# Fitting a nanobody to a DUF4258 protein

The surface we are looking at belongs to a DUF4258 domain-containing protein from the Terrabacteria group. It is built mostly of strands bearing tyrosines and a tryptophan, with loops and part of a helix alongside, and we are covering it with a nanobody.

Here is the target: MQFRYSRHSLERQVLRELPPGMAEVVFSQADNHYYDSLTRALVAVKRMLFQGVERDVALTYLWNVEQEIICITIHPLKDGQKERRVQNERWTPYESESAL

And here is our starting nanobody: EVQLVESGGGLVQTGGSLRLSCTASGSIFSFNLMGWYRQVPGTQYELVAGIFRGGNTFYEDSVKGRFTISRDNAKNTLYLQMNSLKPEDTGMYYCAGLDVKAISSSWGQGTQVTVSS

Co-folded model of the target and the binder:
């Protein structure tokens, strides 16, 4: 399976000066995956060093019938943004949190 | 490699129901995510419903309350119950599974759903 990038994703990656191969690292080594009801896409999130700071880095993706991962966007999240999106049910997490 | 085969598509009138089935040649737990995509030829695929390995489900907004995804682990089968069907639900429906760690996926051949006025 290959990673492919939308034109929008490539343009944003250049503007954000992201290292090559970051999308594959975020996808395969994610701490969690989510479904985003607003974009109708999946999200992988990995806590990692980015420009010297630990940040949650989010990859928005789909996969297609040609067995490709289509990378739509990749960007760091603001503090608490992941938690807020789960709390407001915009994001459905792959792994549920349990108080028990 | 796990193979997926869909069935249950057909022609139905507006307001009708269909149940799609997707049978896997191996364990459906080999996928971190299974779901149903739909496409009108010449358009993009839409992810309409999915289920994560741990059981959390999700739906595209236009099908919430009408479609229900479920699985039967003993039969290695994923289901999509489609109720209150509308003409805009017409399309080719594909069962798909994604193994994120292996960076691999499986797709079925598709089953046609046609909803008439």
């Amino acid at each position: 399976m290959q990673f492919r990038y939308s034109r929008h994703s490539l343009e944003r990656q250049v503007l954000r000066e992201l290292p090559p191969g970051m999308a594959e690292v975020v996808f395969s080594q994610a701490d969690n995956h989510y479904y985003d009801s607003l974009t109708r896409a999946l999200v992988a999130v990995k806590r990692m060093l980015f420009q010297g700071v630990e940040r949650d880095v989010a990859l928005t993706y789909l996969w297609n019938v040609e067995q490709e991962i289509i990378c739509i966007t990749i960007h760091p999240l603001k503090d608490g943004q992941k938690e807020r999106r789960v709390q407001n049910e915009r994001w459905t997490p792959y792994e549920s949190e349990s108080a028990l | 490699e796990v193979q997926l085969v869909e069935s249950g598509g057909g022609l139905v009138q507006t307001g009708g129901s269909l149940r799609l089935s997707c049978t896997a040649s191996g364990s459906i737990f080999s996928f971190n995510l299974m779901g149903w995509y739909r496409q009108v030829p010449g358009t993009q695929y839409e992810l309409v419903a999915g289920i994560f390995r741990g059981g959390n489900t999700f739906y595209e907004d236009s099908v919430k309350g009408r479609f229900t995804i479920s699985r039967d682990n003993a039969k290695n089968t994923l289901y999509l119950q489609m109720n209150s069907l509308k003409p805009e639900d017409t399309g080719m429906y594909y069962c798909a599974g994604l193994d994120v760690k292996a960076i691999s996926s499986s797709w079925g051949q598709g089953t046609q759903v046609t909803v008439s006025s």

Every structure and outcome I describe is a computed prediction, plausible but untested by experiment. Numbering runs sequentially along each chain, without an antibody scheme, and residues are the binder's unless I call them the target's. Each mutant is made from the best design so far, the current lead, and compared with it.

## CDR2 and the start of CDR3

We begin with T57→D in CDR2, where the threonine only grazes target T92. Note that this swap improves predicted affinity, so it enters the current lead. The aspartate grazes the same residue, and the contacts leave the gain unexplained.

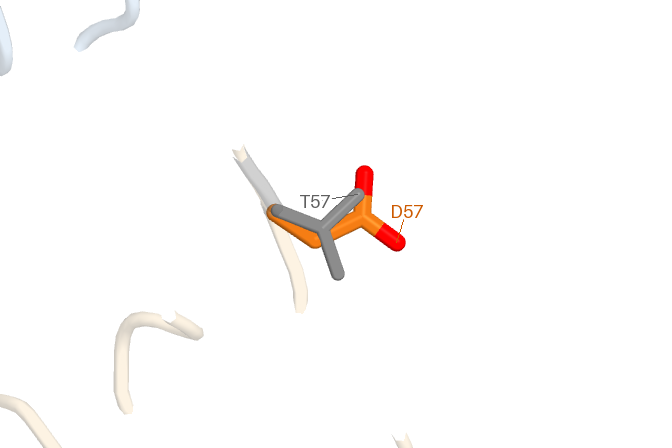
T57→D, with the old side chain gray and the new one orange; target residues, blue in these close-ups, are too distant to appear here. Dashes in these pictures mark polar contacts in a single prediction; only those that persist from model to model count as bonds in the text.

Next comes Y59→F/L98→W. Y59 brushes target Y35, while L98, in CDR3, rests against target M1, F27 and W63. It seems from the prediction that this mutant binds far less strongly than the current lead. No reliable pose emerges. Tryptophan may be too bulky here, but we cannot separate the two swaps.

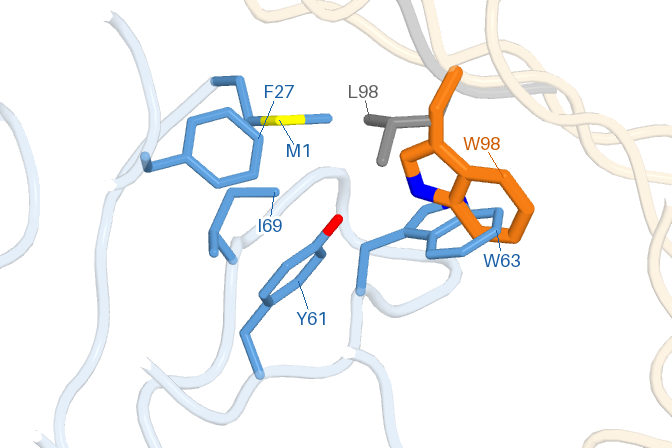
L98→W, overlaid on the earlier pose, with target M1, F27, Y61, W63 and I69.

Now take F58→D, replacing a CDR2 ring that lies against target Y35 and T92. Following this swap, the modelled complex is much less stable. The binder cannot be placed with confidence, perhaps because a short, charged side chain is a poor substitute for aromatic packing.

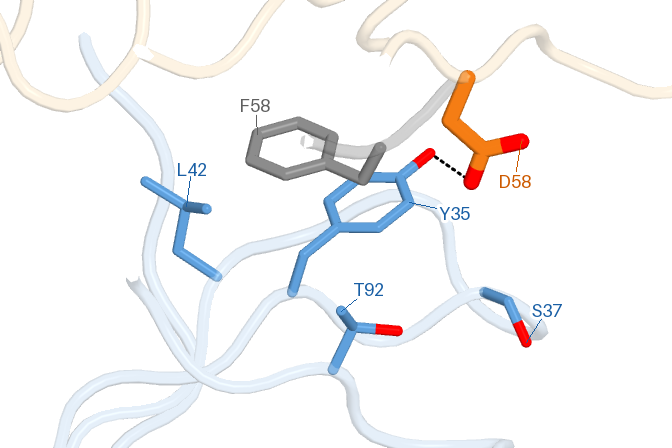
F58→D beside target Y35, S37, L42 and T92.

L98→I rearranges the leucine touching target M1, F27 and W63. Against the current lead, this mutant loses heavily on predicted affinity. Isoleucine keeps only target W63; meanwhile Y37 loses its hydrogen bond to that residue's backbone, and V100 leaves target H33. Branching next to the backbone may fit badly here.

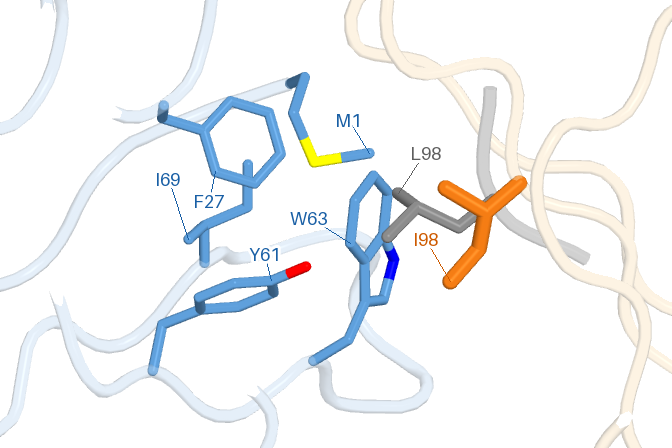
L98→I among target M1, F27, Y61, W63 and I69.

F58→Y adds a hydroxyl to the ring on target Y35 and T92. Note that it sharply weakens predicted affinity. We get no dependable pose, and I suspect this spot accommodates polar groups poorly, even on a ring.

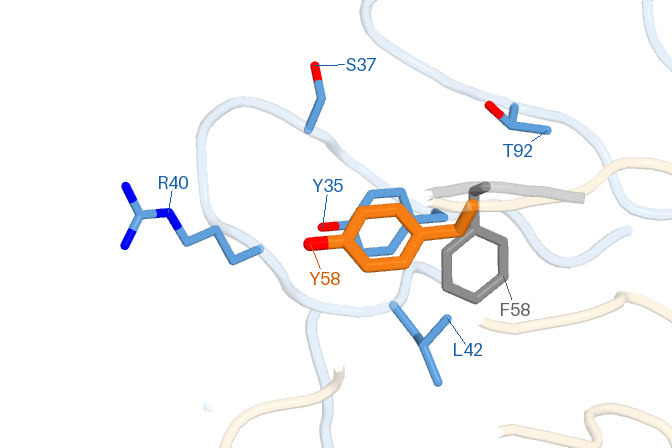
F58→Y, overlaid on the earlier pose, with target Y35, S37, R40, L42 and T92.

## CDR1 and its neighbours

Let's turn to N32→F in CDR1, where the asparagine now only skims target Y94. This mutant seems, in the model, to bind more strongly than the current lead, and takes its place. The ring packs against target H33 and Y94, plausibly burying more aromatic surface. Elsewhere, S105 gains packing on target W63 and a backbone hydrogen bond to target Q67. Y37 moves its hydrogen bond from the backbone of target W63 to the side chain, and F52 leaves target H33.

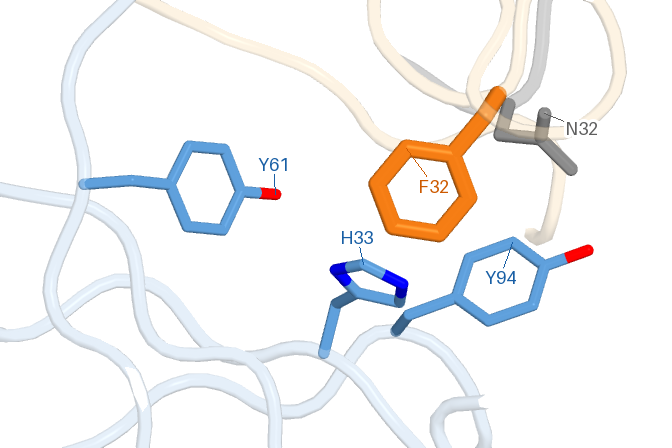
N32→F with target H33, Y61 and Y94.

What about F32→Q, exchanging that ring on target H33 and Y94 for a flexible amide? Following the swap, the complex is predicted to be less stable. Glutamine reaches only target Y94, and Y37 loses its hydrogen bond. Although F52, L98 and I103 gain packing, spanning both target rings from position 32 appears to matter more.

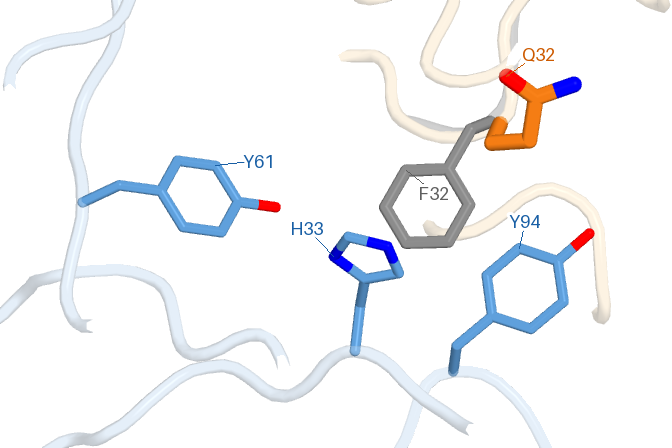
F32→Q with target H33, Y61 and Y94.

L33→M/L98→N changes two leucines: L33 touches target L42 and W63, while L98 by now packs only on target W63. Against the current lead, this mutant wins on predicted affinity, and we carry both swaps forward. M33 keeps just target L42, and N98 stays on target W63, from which Y37 and A96 withdraw. Those lost contacts do not explain a gain, and neither swap can claim it alone.

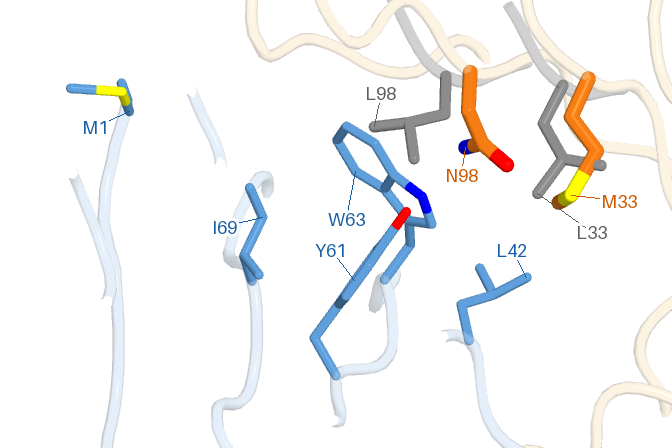
L33→M/L98→N with target M1, L42, Y61, W63 and I69.

## Along CDR2 and CDR3

F58→L/S104→V replaces the ring on target Y35 and T92, along with a CDR3 serine that brushes target W63 and Q67. Note that the pair greatly weakens computed affinity. The binder's placement becomes uncertain. Leucine is nonpolar but lacks a flat face, which may be the trouble, though the valine could contribute.

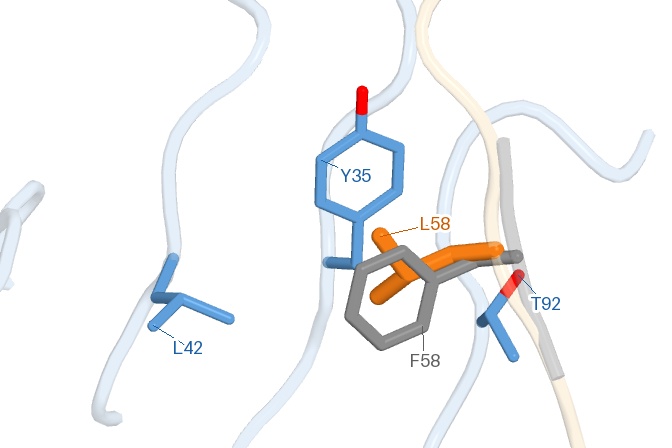
F58→L, overlaid on the earlier pose, with target Y35, L42 and T92.

D99→N removes the charge from a CDR3 residue that hardly reaches target W63. It seems that this mutant binds far less strongly than the current lead, by prediction. The asparagine's contact is just as faint, but S105 loses a hydrogen bond to target Q67. Perhaps the aspartate helps shape the loop; its target contacts cannot explain so large a drop.

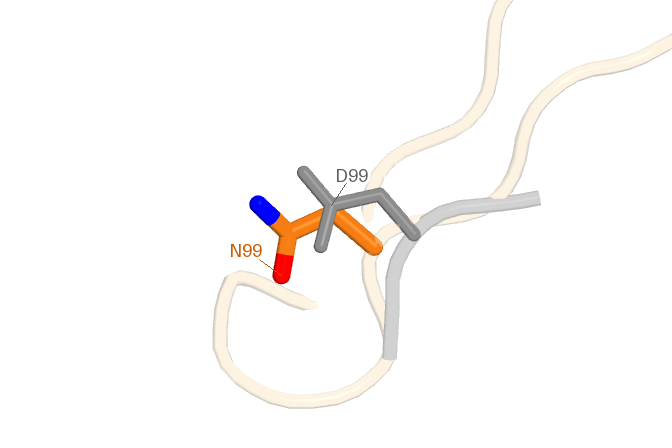
D99→N, with no target residue near enough to draw.

With F52→Y, we alter a CDR2 ring nestled among target Y34, T92, P93 and Y94. Following this swap, the modelled complex is far less stable. No convincing pose remains, suggesting that this niche lacks room or a partner for the hydroxyl.

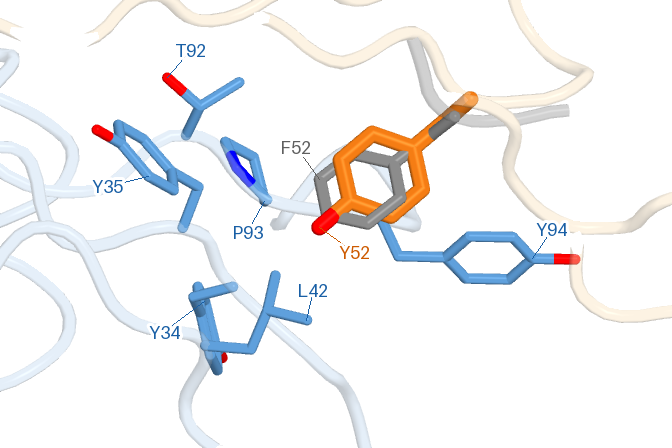
F52→Y, overlaid on the earlier pose, with target Y34, T92, P93 and Y94.

F52→Y/S104→N changes that same nestled ring together with the serine skirting target W63 and Q67. Against the current lead, it loses badly on expected affinity. The binder shifts: Y52 packs against target E17 and hydrogen-bonds to its backbone, while N104 grazes target F3 and Y5. The hydrogen bonds to target P93 and Q67 disappear. Given the single swap's result, tyrosine probably suffices to unsettle the original fit.

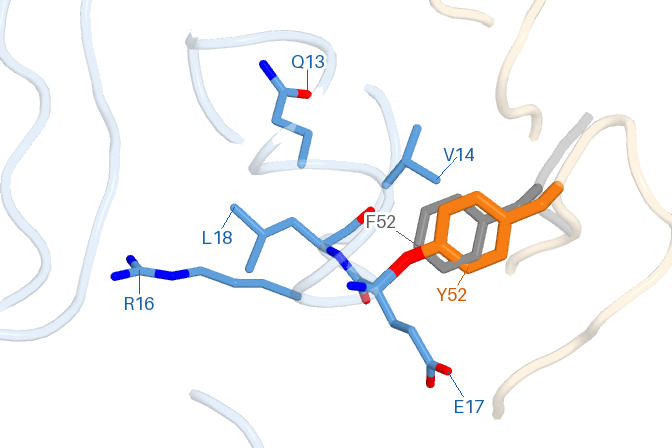
F52→Y, with the old binder overlaid on the new pose, near target Q13, V14, R16, E17 and L18.

Now consider N56→G/F58→D. N56 hydrogen-bonds to the backbone of target P93, and F58 sits on target Y35 and T92. Note that predicted affinity falls steeply. There is no trustworthy pose, and since F58→D is already damaging alone, we cannot judge the glycine.

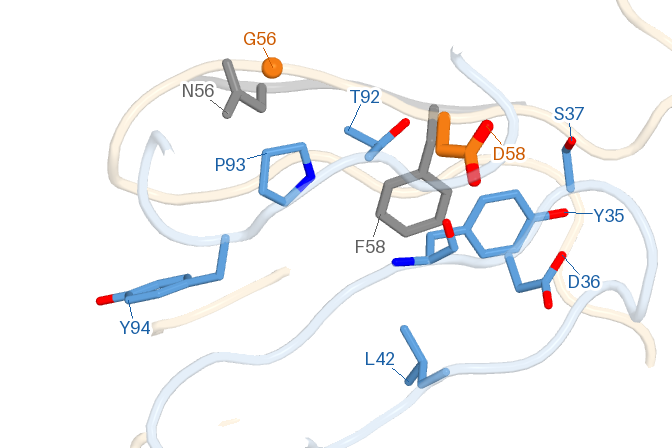
N56→G/F58→D, overlaid on the earlier pose, with target Y35, T92, P93 and Y94.

## Across the three loops

F29→S removes a CDR1 ring that has no lasting contact with the target. This mutant seems, as modelled, to bind about as strongly as the current lead, so we keep F29. Serine makes no steady contact either, and V100 trades target H33 for W63. Position 29 probably contributes little to the interface.

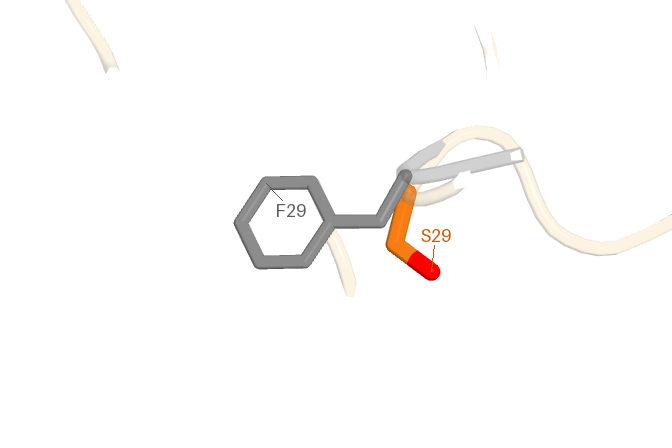
F29→S, with no target residue close enough to show.

We return to F58→Y, now in our updated lead, where the ring still meets target Y35 and T92. Following the swap, the computed complex is again much less stable. It again lacks a reliable pose, so the intervening swaps apparently do nothing to accommodate the hydroxyl.

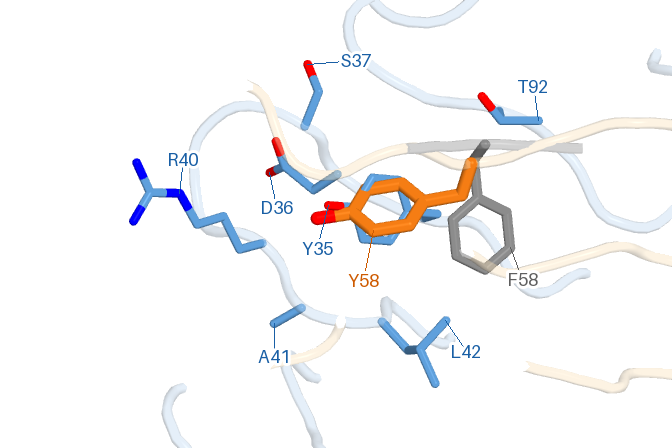
F58→Y, overlaid on the earlier pose, with target Y35, R40, L42 and T92.

In F32→I/I103→W, the outgoing phenylalanine touches target H33 and Y94, and the outgoing CDR3 isoleucine touches target M1 and F27. Against the current lead, this mutant loses by a wide margin on predicted affinity. W103 spreads over target F3, E24, F27 and S28, but I32 keeps only target Y94. F52 also leaves target T92, and S105 loses a hydrogen bond to target Q67. Losing target H33 echoes the glutamine mutant, though either swap could be responsible.

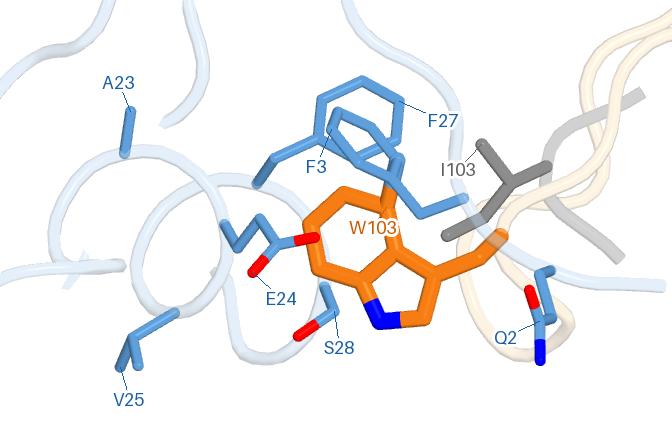
I103→W with target F3, E24, F27 and S28.

R53→M replaces a CDR2 arginine that both packs against target Y94 and hydrogen-bonds to it. Note that this severely weakens predicted affinity. The binder has no well-defined placement. Methionine offers a long chain without a charged, hydrogen-bonding tip, so that tip likely matters.

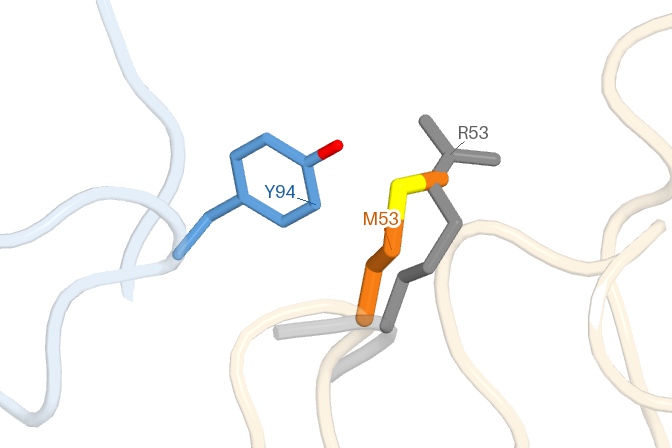
R53→M, overlaid on the earlier pose, with target Y94.

Y59→N/D99→G changes residues that lightly touch target Y35 and W63, respectively. It seems from the model that this mutant binds less strongly than the current lead. N59 still brushes target Y35, while target W63 gains a hydrogen bond from the G99 backbone and packing from F32. However, V100 leaves target H33, and I103 leaves target M1 and F27. Glycine may loosen CDR3, although its effect is not isolated.

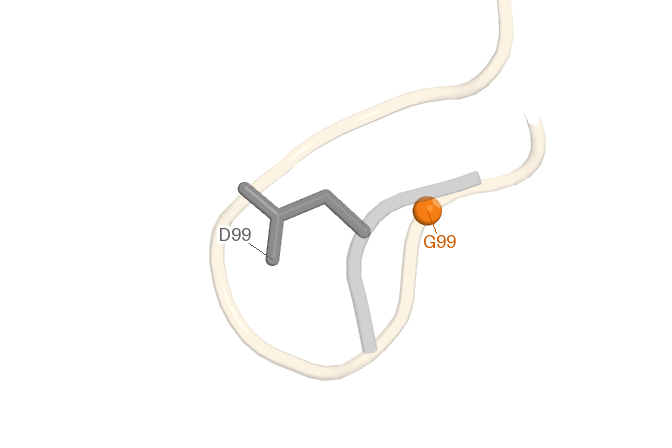
D99→G, with no target residue within drawing distance.

## What this surface wants

Our best design carries T57→D/N32→F/L33→M/L98→N. It is predicted to bind far better than the start, with a confidently modelled interface.

Here is its sequence: EVQLVESGGGLVQTGGSLRLSCTASGSIFSFFMMGWYRQVPGTQYELVAGIFRGGNDFYEDSVKGRFTISRDNAKNTLYLQMNSLKPEDTGMYYCAGNDVKAISSSWGQGTQVTVSS

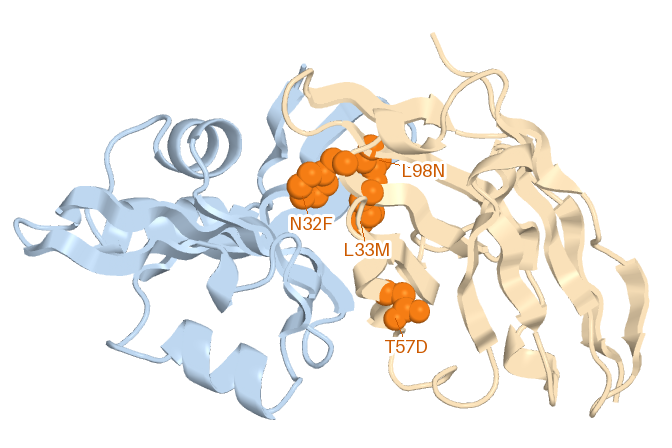
The whole final complex, with the target pale blue, the binder pale orange and the side chains that differ from the start as orange spheres.

The predictions favor plain aromatic rings against the target's aromatic surface: F32 across target H33 and Y94, F52 among target Y34 and T92 through Y94, and F58 on target Y35 and T92. They also favor arginine at 53, hydrogen-bonded to target Y94. They prefer M33 and N98 as a pair, on target L42 and W63, and aspartates at 57 and 99 despite their faint contacts.

Around these, V100 and I103 cover target F27, while N56 and S105 hydrogen-bond to target P93 and Q67. The framework adds W107 on target W63 and a salt bridge from E60 to target R40. None of these supporting residues is tested alone.

The predictions argue against tyrosine at 52 or 58, aspartate at 58, glutamine at 32, isoleucine at 98, and removing the charge at 53 or 99. On this surface, even a swap that looks conservative can carry a large predicted cost.